# Nanobody variants against a PqqD family protein

The target is a PqqD family protein from Sphingomonas.

Target sequence: MSATYRRTAATMSTDVGDDVVALQADRGFAYGMEEVTATVWRLLEEPRGIDDLVARLTSEYEVDDAQCRAEVVALLEQMTSEGLVEEVR

Starting nanobody, numbered sequentially along its chain: QVQLQESGGGLVQPGGSLRLSCAASGFTLSDYTMSWVRQAPGEGREWVSTINWKGSSPYYADSVKGRFTIARDNVKNTLYLLMDSLKSDDTAVYYCARYDVFFGRYDYWGQGTQVTVSS

Backbone model:
Amino acid sequence: MSATYRRTAATMSTDVGDDVVALQADRGFAYGMEEVTATVWRLLEEPRGIDDLVARLTSEYEVDDAQCRAEVVALLEQMTSEGLVEEVR
Amino acid sequence: QVQLQESGGGLVQPGGSLRLSCAASGFTLSDYTMSWVRQAPGEGREWVSTINWKGSSPYYADSVKGRFTIARDNVKNTLYLLMDSLKSDDTAVYYCARYDVFFGRYDYWGQGTQVTVSS
């Protein structure tokens, strides 16, 4: 069973070139996002599950599916802990 | 100062075993996603295995699944790669690397340790 994730309402972001800068307003922290992470953030303009994120990333980047999944899971866990994203029930 | 130092490589016969170590300093290993990446002569770097910062579910490349095990020792701040049933195709320099989840790339690499599988 694959969880769906979405950006939290307290988080705002803007593009800076190819990168993203996000502000988590409740905690007062800003985050820089590059490369694959910026791509994941942009994909999360809509709620998405891990399988969907992996499929979209492996279609765009030269990366092993298992490696991609490991990196996406790690990213979502960290973003959740920072209050940038949340699991949708 | 972040540093990663691999050791434990060597010459081994096909079917043999090795345990690689990656000693980390300047950061707490269990706060980061860590990977092993290898590079055979004349080849690009090939991802081998990843253990995430929570340590719950390690990942492996298909070419090593079932033969290699990634592990870490939080007391020694050391990452391991246990390699069993080694094949000639496993011959490579093995690097440990720290993954930066927000920048989406590996930000620190060790110097590598040579593994040679030869009869």
């Amino acid at each position: 069973m694959s969880a769906t994730y979405r950006r939290t309402a307290a988080t705002m972001s803007t593009d800076v070139g190819d990168d993203v800068v996000a502000l988590q307003a409740d905690r007062g922290f800003a985050y820089g996002m590059e490369e694959v992470t910026a791509t994941v953030w942009r994909l999360l303009e809509e709620p998405r599950g891990i399988d969907d994120l992996v499929a979209r990333l492996t279609s765009e980047y030269e990366v092993d599916d298992a490696q991609c999944r490991a990196e996406v899971v790690a990213l979502l866990e960290q973003m959740t802990s920072e209050g940038l994203v949340e699991e949708v029930r | 100062q972040v540093q990663l130092q691999e050791s434990g490589g060597g010459l081994v016969q096909p079917g043999g075993s090795l345990r690689l170590s990656c000693a980390a300093s300047g950061f707490t290993l269990s706060d980061y996603t860590m990977s092993w990446v290898r590079q055979a002569p004349g080849e690009g770097r090939e991802w081998v295995s990843t253990i995430n910062w929570k340590g719950s579910s390690p990942y492996y490349a298909d070419s090593v699944k079932g033969r290699f095990t990634i592990a870490r020792d939080n007391v020694k701040n050391t990452l391991y790669l246990l390699m069993d049933s080694l094949k000639s195709d496993d011959t490579a320099v093995y690097y440990c690397a720290r993954y930066d989840v927000f920048f989406g790339r590996y930000d620190y690499w060790g110097q590598g340790t040579q593994v040679t599988v030869s009869s």

Every structure and outcome here reflects how a prediction model sees the interface, and none comes from an experiment.

## Across the CDR loops

Problem: How does the nanobody fare with T33F/F103V, which adds an aromatic ring to CDR1 and removes one from CDR3?

Solution: It ranks lower than the start, which remains the parent sequence. The model cannot place either nanobody reliably on the target, so contacts offer no explanation, and neither replacement can be blamed alone.

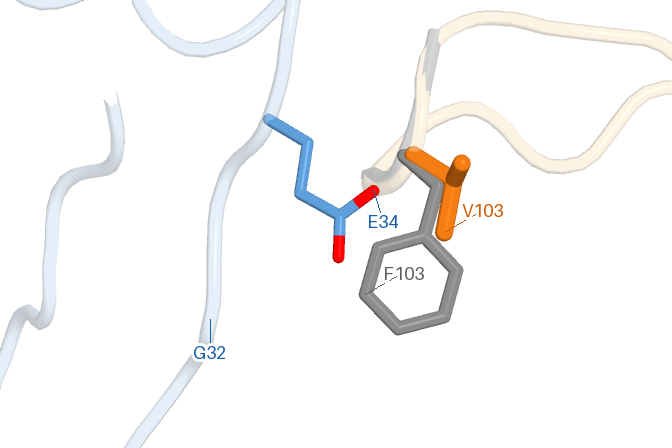
F103V near target G32 and E34, with the old side chain gray, the new one orange and target residues blue. The close-ups each come from a single predicted structure, whose polar contacts are dashed; the text goes by what most predictions agree on, which may be fewer bonds.

Problem: What happens when Y99V trades a CDR3 tyrosine for a small, branched side chain?

Solution: The replacement is predicted to weaken binding and is dropped. Valine lacks tyrosine's ring and hydroxyl, but without a dependable pose the loss cannot be traced to a contact.

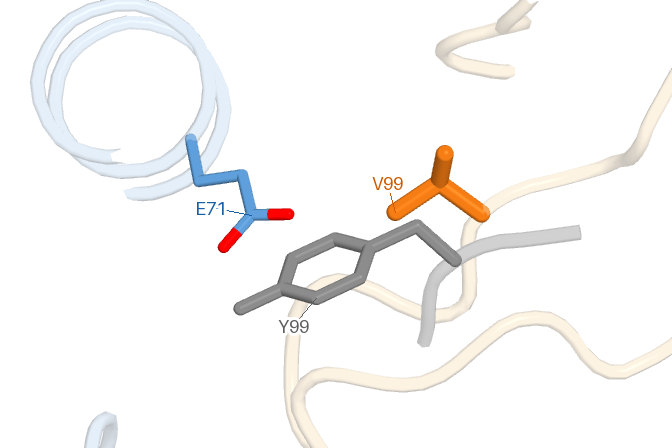
Y99V beside target E71.

Problem: Does R105K, exchanging one positive CDR3 residue for another, matter?

Solution: The design ranks about level with the parent sequence, so arginine stays. Its placement on the target remains uncertain.

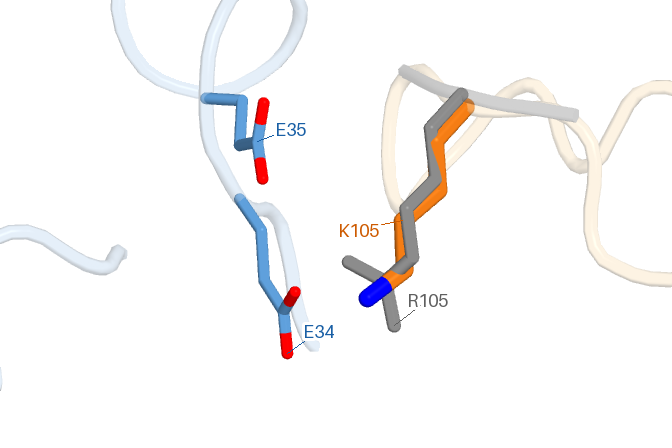
R105K with target E34 and E35.

Problem: What if Y99G removes the binder's tyrosine side chain altogether?

Solution: By the model, this design is less likely to bind, and Y99 is retained. Glycine may loosen CDR3, although there is no reliable complex to check that against.

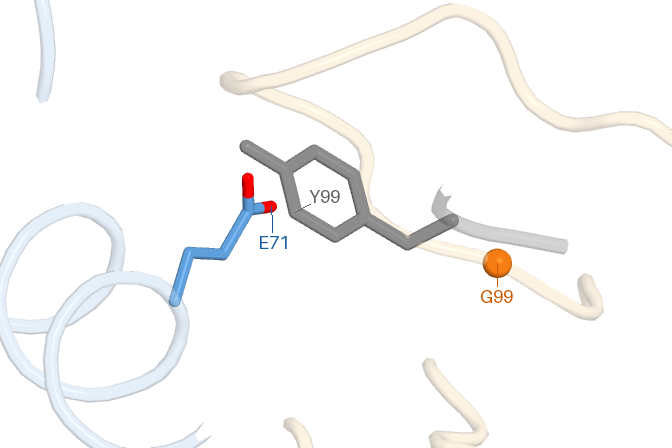
Y99G near target E71.

Problem: How does K54R, which keeps a positive charge in CDR2, compare?

Solution: Predicted binding is essentially unchanged, and the parent sequence keeps lysine. Neither version settles convincingly on the target.

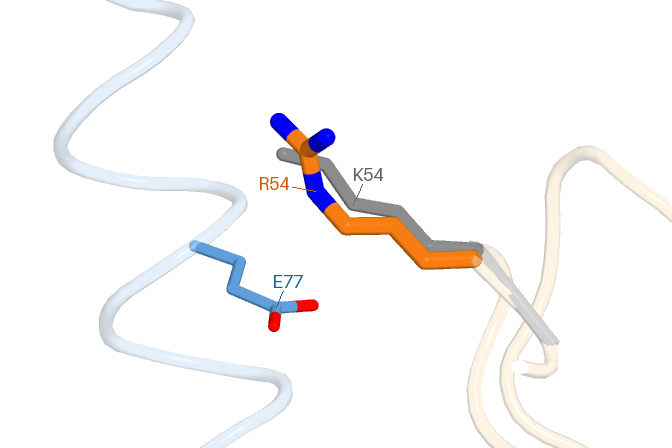
K54R beside target E77.

Problem: What does F103K do by putting a flexible, charged side chain in place of a CDR3 ring?

Solution: It is predicted to strengthen binding greatly, and this design becomes the parent sequence. The nanobody now has a well-defined pose, with K103 lying against target E34. Lysine plausibly suits this acidic neighborhood better than a hydrophobic side chain does.

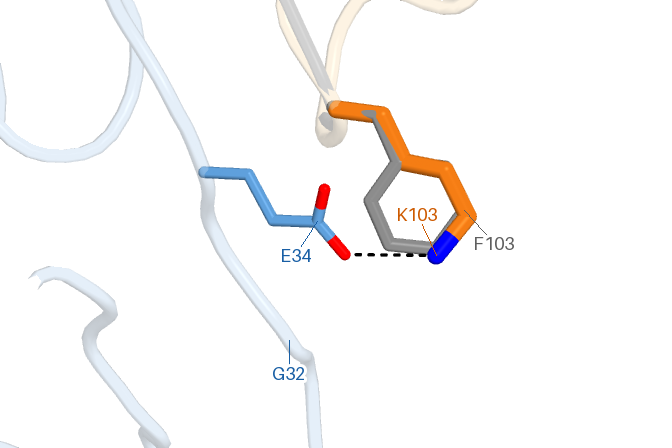
F103K with target G32 and E34.

## The loops facing the target's helices and strand

Problem: How does N52I/F102W fare, with a hydrophobic replacement in CDR2 and a larger ring in CDR3?

Solution: It ranks higher, and both replacements are carried forward. Binder N52 hydrogen-bonds to target E77, whereas I52 meets the nonpolar V73 and A74; binder K54 also loses contact with E77. Like phenylalanine, W102 rests against target Y31, M33, Q78 and L84 and makes a backbone hydrogen bond with E34, but it also reaches M79 and E82. Broader packing at either position could explain the gain.

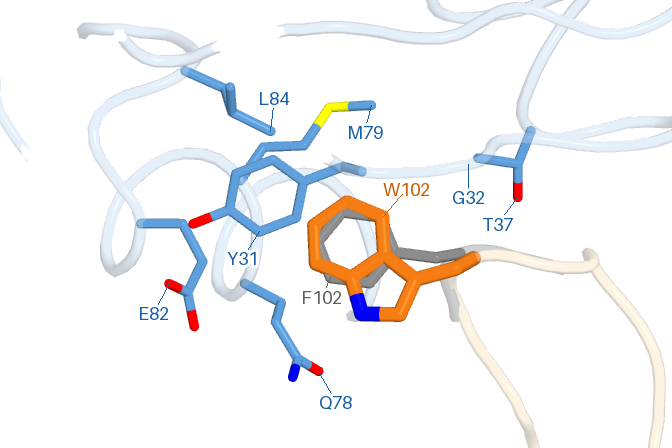
F102W among target Y31, G32, T37, Q78, M79, E82 and L84.

Problem: What follows when W102N puts a small polar residue at that CDR3 position?

Solution: The design ranks far lower and is set aside. The backbone bond to target E34 survives, but all of the ring's packing disappears. Salt bridges to E34 and the contact between binder W47 and target D64 go too, and a few new contacts elsewhere apparently cannot compensate.

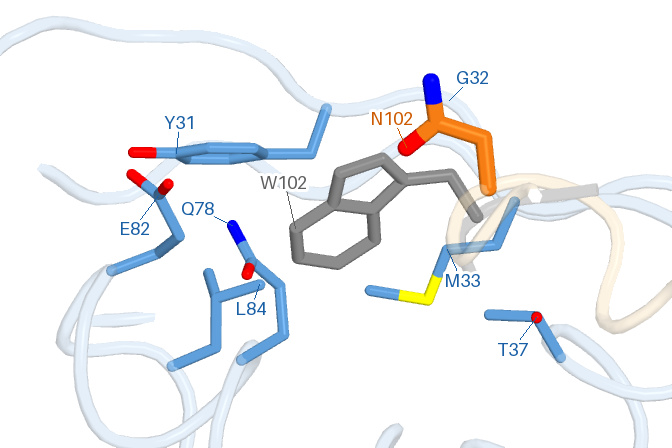
W102N with target Y31, G32, M33, T37, Q78, E82 and L84.

Problem: What is the effect of Y99H, a smaller, more polar ring in CDR3?

Solution: It is predicted to weaken binding, so tyrosine stays. Binder Y99 leans against target E71, while histidine only grazes it. Tyrosine's reach may be what counts, which would also fit the valine and glycine results.

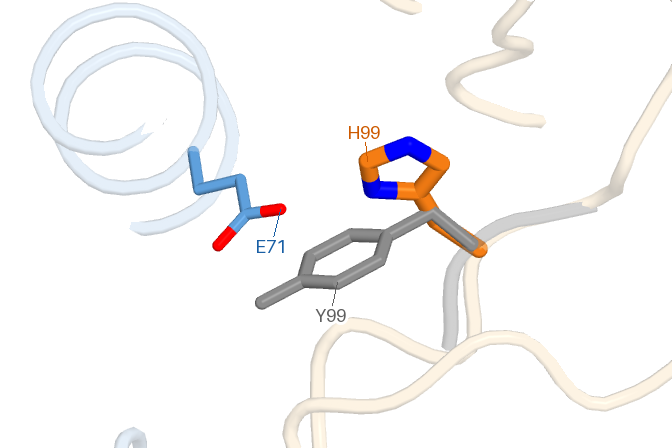
Y99H beside target E71.

Problem: How does tyrosine compare with tryptophan in the binder replacement W102Y?

Solution: The two rank about equally, and W102 remains in the parent sequence. Tyrosine keeps the same target partners and adds contact with L75 and a hydrogen bond to E82, while binder W53 loses its packing against E77. This site seems to accept different large aromatic rings.

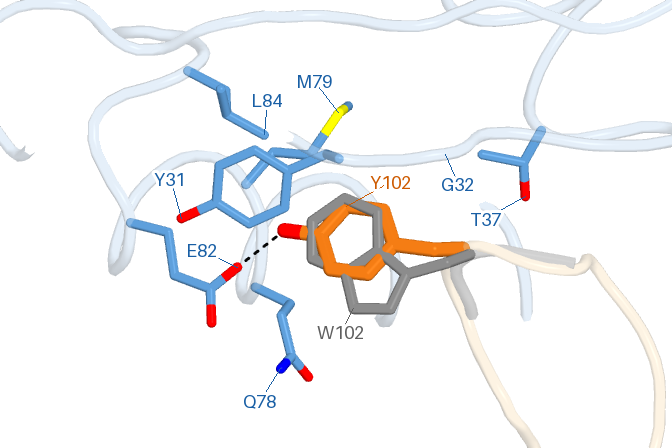
W102Y among target Y31, G32, T37, Q78, M79, E82 and L84.

Problem: What comes of V101T/R105Y, which makes one CDR3 position polar and removes the charge from another?

Solution: The model finds this design much less likely to bind, and neither replacement is kept. Binder V101 nestles against target A74, L75 and Q78. Threonine retains the backbone hydrogen bond to T37 but exchanges that packing for a hydrogen bond to Q78. Binder R105 forms salt bridges with target E34 and E35, whereas tyrosine merely brushes E34. Either loss, or both, could be responsible.

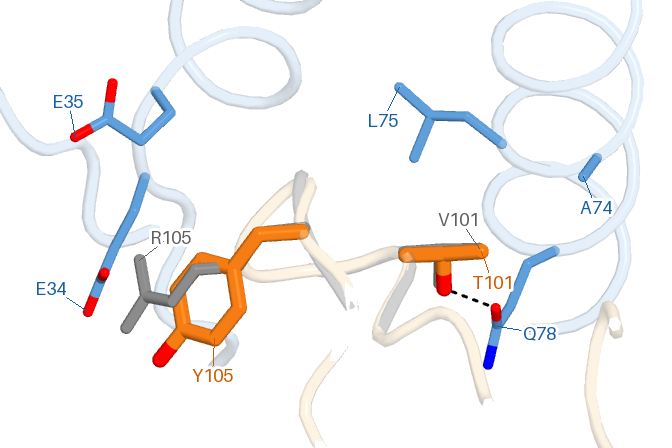
V101T/R105Y with target E34, E35, A74, L75 and Q78.

## The CDR2 side of the interface

Problem: What happens when G55D places an acidic side chain in CDR2?

Solution: The design ranks higher and becomes the parent sequence. Neither glycine nor aspartate holds a lasting contact with the target, but neighboring binder K54 regains its contact with target E77. The effect may be indirect, perhaps through the shape of the loop.

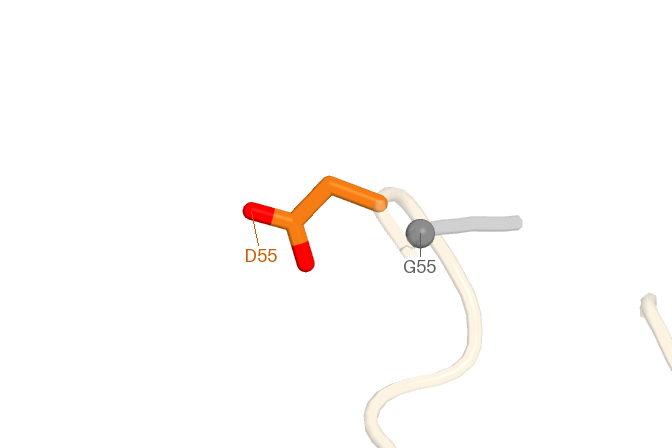
G55D, with no target residue close enough to draw.

Problem: Does removing a CDR2 hydroxyl through Y59F change the prediction?

Solution: The ranking hardly moves, and Y59 stays. Both rings lie against target R69 and A70, and phenylalanine also touches V73. The ring therefore seems to matter more than its hydroxyl.

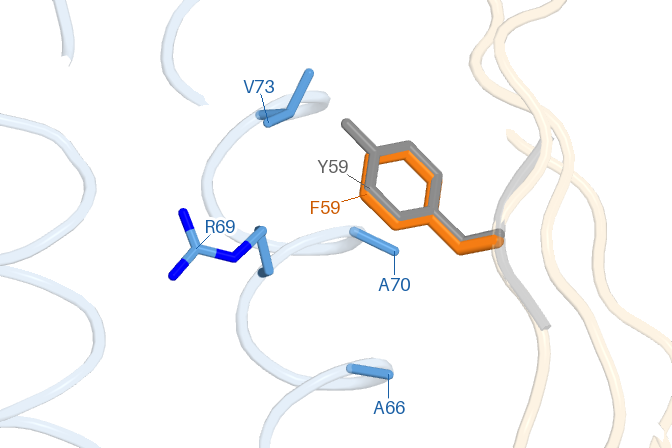
Y59F near target A66, R69, A70 and V73.

## The CDR3 side of the interface

Problem: How does the binder fare with W102T/K103R, a small polar residue followed by a different positive one?

Solution: The pair is predicted to weaken binding sharply and is dropped. Where lysine rests against target E34, R103 forms a salt bridge with it, touches E35 and makes a backbone hydrogen bond with V36. T102, however, offers only backbone bonds, and binder W53 loses its hold on target A74. The missing ring is the likelier cause, given W102N, although K103R is not tested alone.

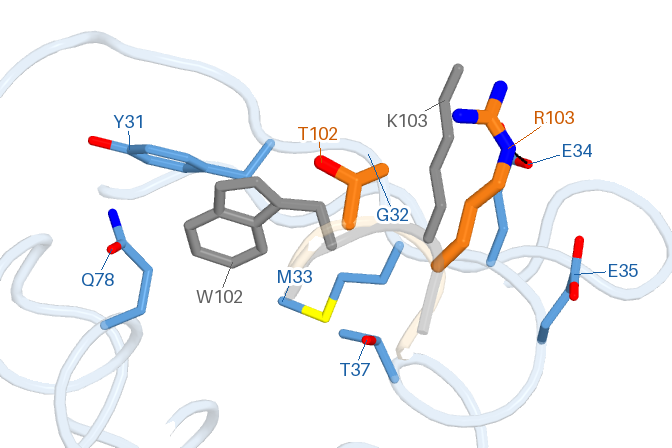
W102T/K103R with target Y31, G32, M33, E34, E35, T37 and Q78.

Problem: What results from Y99N/Y106F, which replaces the tyrosines near both ends of CDR3?

Solution: This design ranks far lower, leaving the parent sequence unchanged. Binder position 99 leaves target E71 and only skims G28 and A30. Position 106 trades faint contact with target Q67 and E71 for packing against F29. The new partners suggest a shifted pose, which cannot be assigned to one replacement.

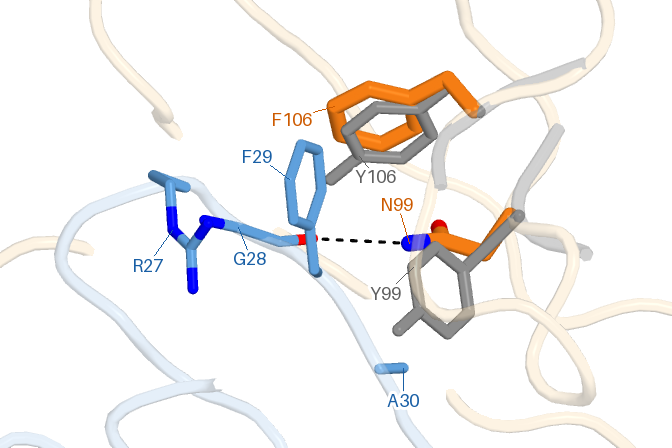
Y99N/Y106F near target R27, G28, F29 and A30, with the old binder laid onto the new pose.

Problem: What about W102L, which keeps this binder position hydrophobic without a ring?

Solution: By the model, the design is far less likely to bind, so tryptophan stays. Leucine makes backbone hydrogen bonds with target E34 and T37 but reproduces none of tryptophan's packing. Hydrophobicity alone appears insufficient, and a broad, flat side chain probably fits better.

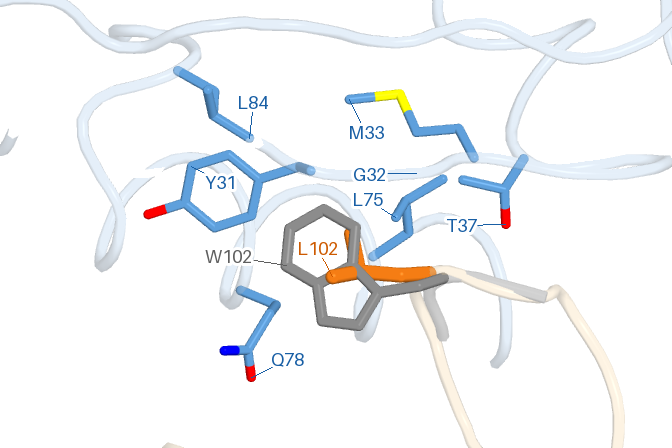
W102L among target Y31, G32, M33, T37, L75, Q78 and L84.

## The whole interface

The best design carries N52I/G55D/F102W/F103K. It ranks far higher than the start, and its interface is predicted with confidence.

Final sequence: QVQLQESGGGLVQPGGSLRLSCAASGFTLSDYTMSWVRQAPGEGREWVSTIIWKDSSPYYADSVKGRFTIARDNVKNTLYLLMDSLKSDDTAVYYCARYDVWKGRYDYWGQGTQVTVSS

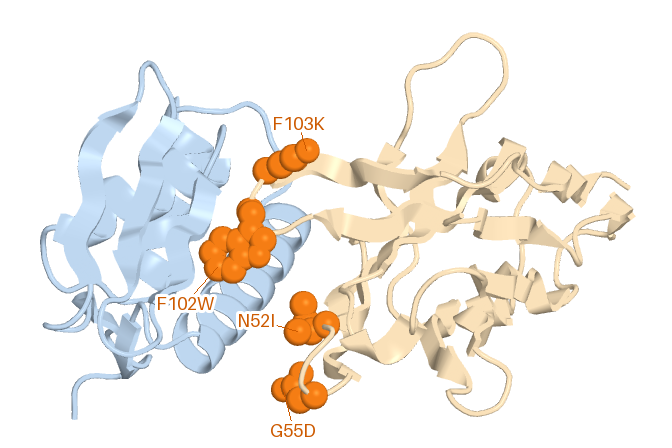
The final complex, with the target pale blue, the binder pale orange and side chains that differ from the start as orange spheres.

The predictions favor a large aromatic residue, tryptophan or tyrosine, at binder position 102, against target Y31, M33, Q78, M79, E82 and L84. Beside it, they favor lysine at 103 and a positive residue at 105, facing the acidic patch of target E34 and E35. Tyrosine at 99 reaches target E71, and valine at 101 fits against A74 and L75, though its contribution is not isolated.

CDR2 covers the target helix with hydrophobic I52 and the rings of W53 and Y59, supported by binder T33 and framework W47. Aspartate is preferred to glycine at binder position 55 despite making no steady contact.

The predictions argue against nonaromatic residues at binder position 102, smaller side chains at 99, phenylalanine at 103, and making 101 polar while removing the charge at 105. Added hydrogen bonds do not rescue the designs that give up the packing at 102.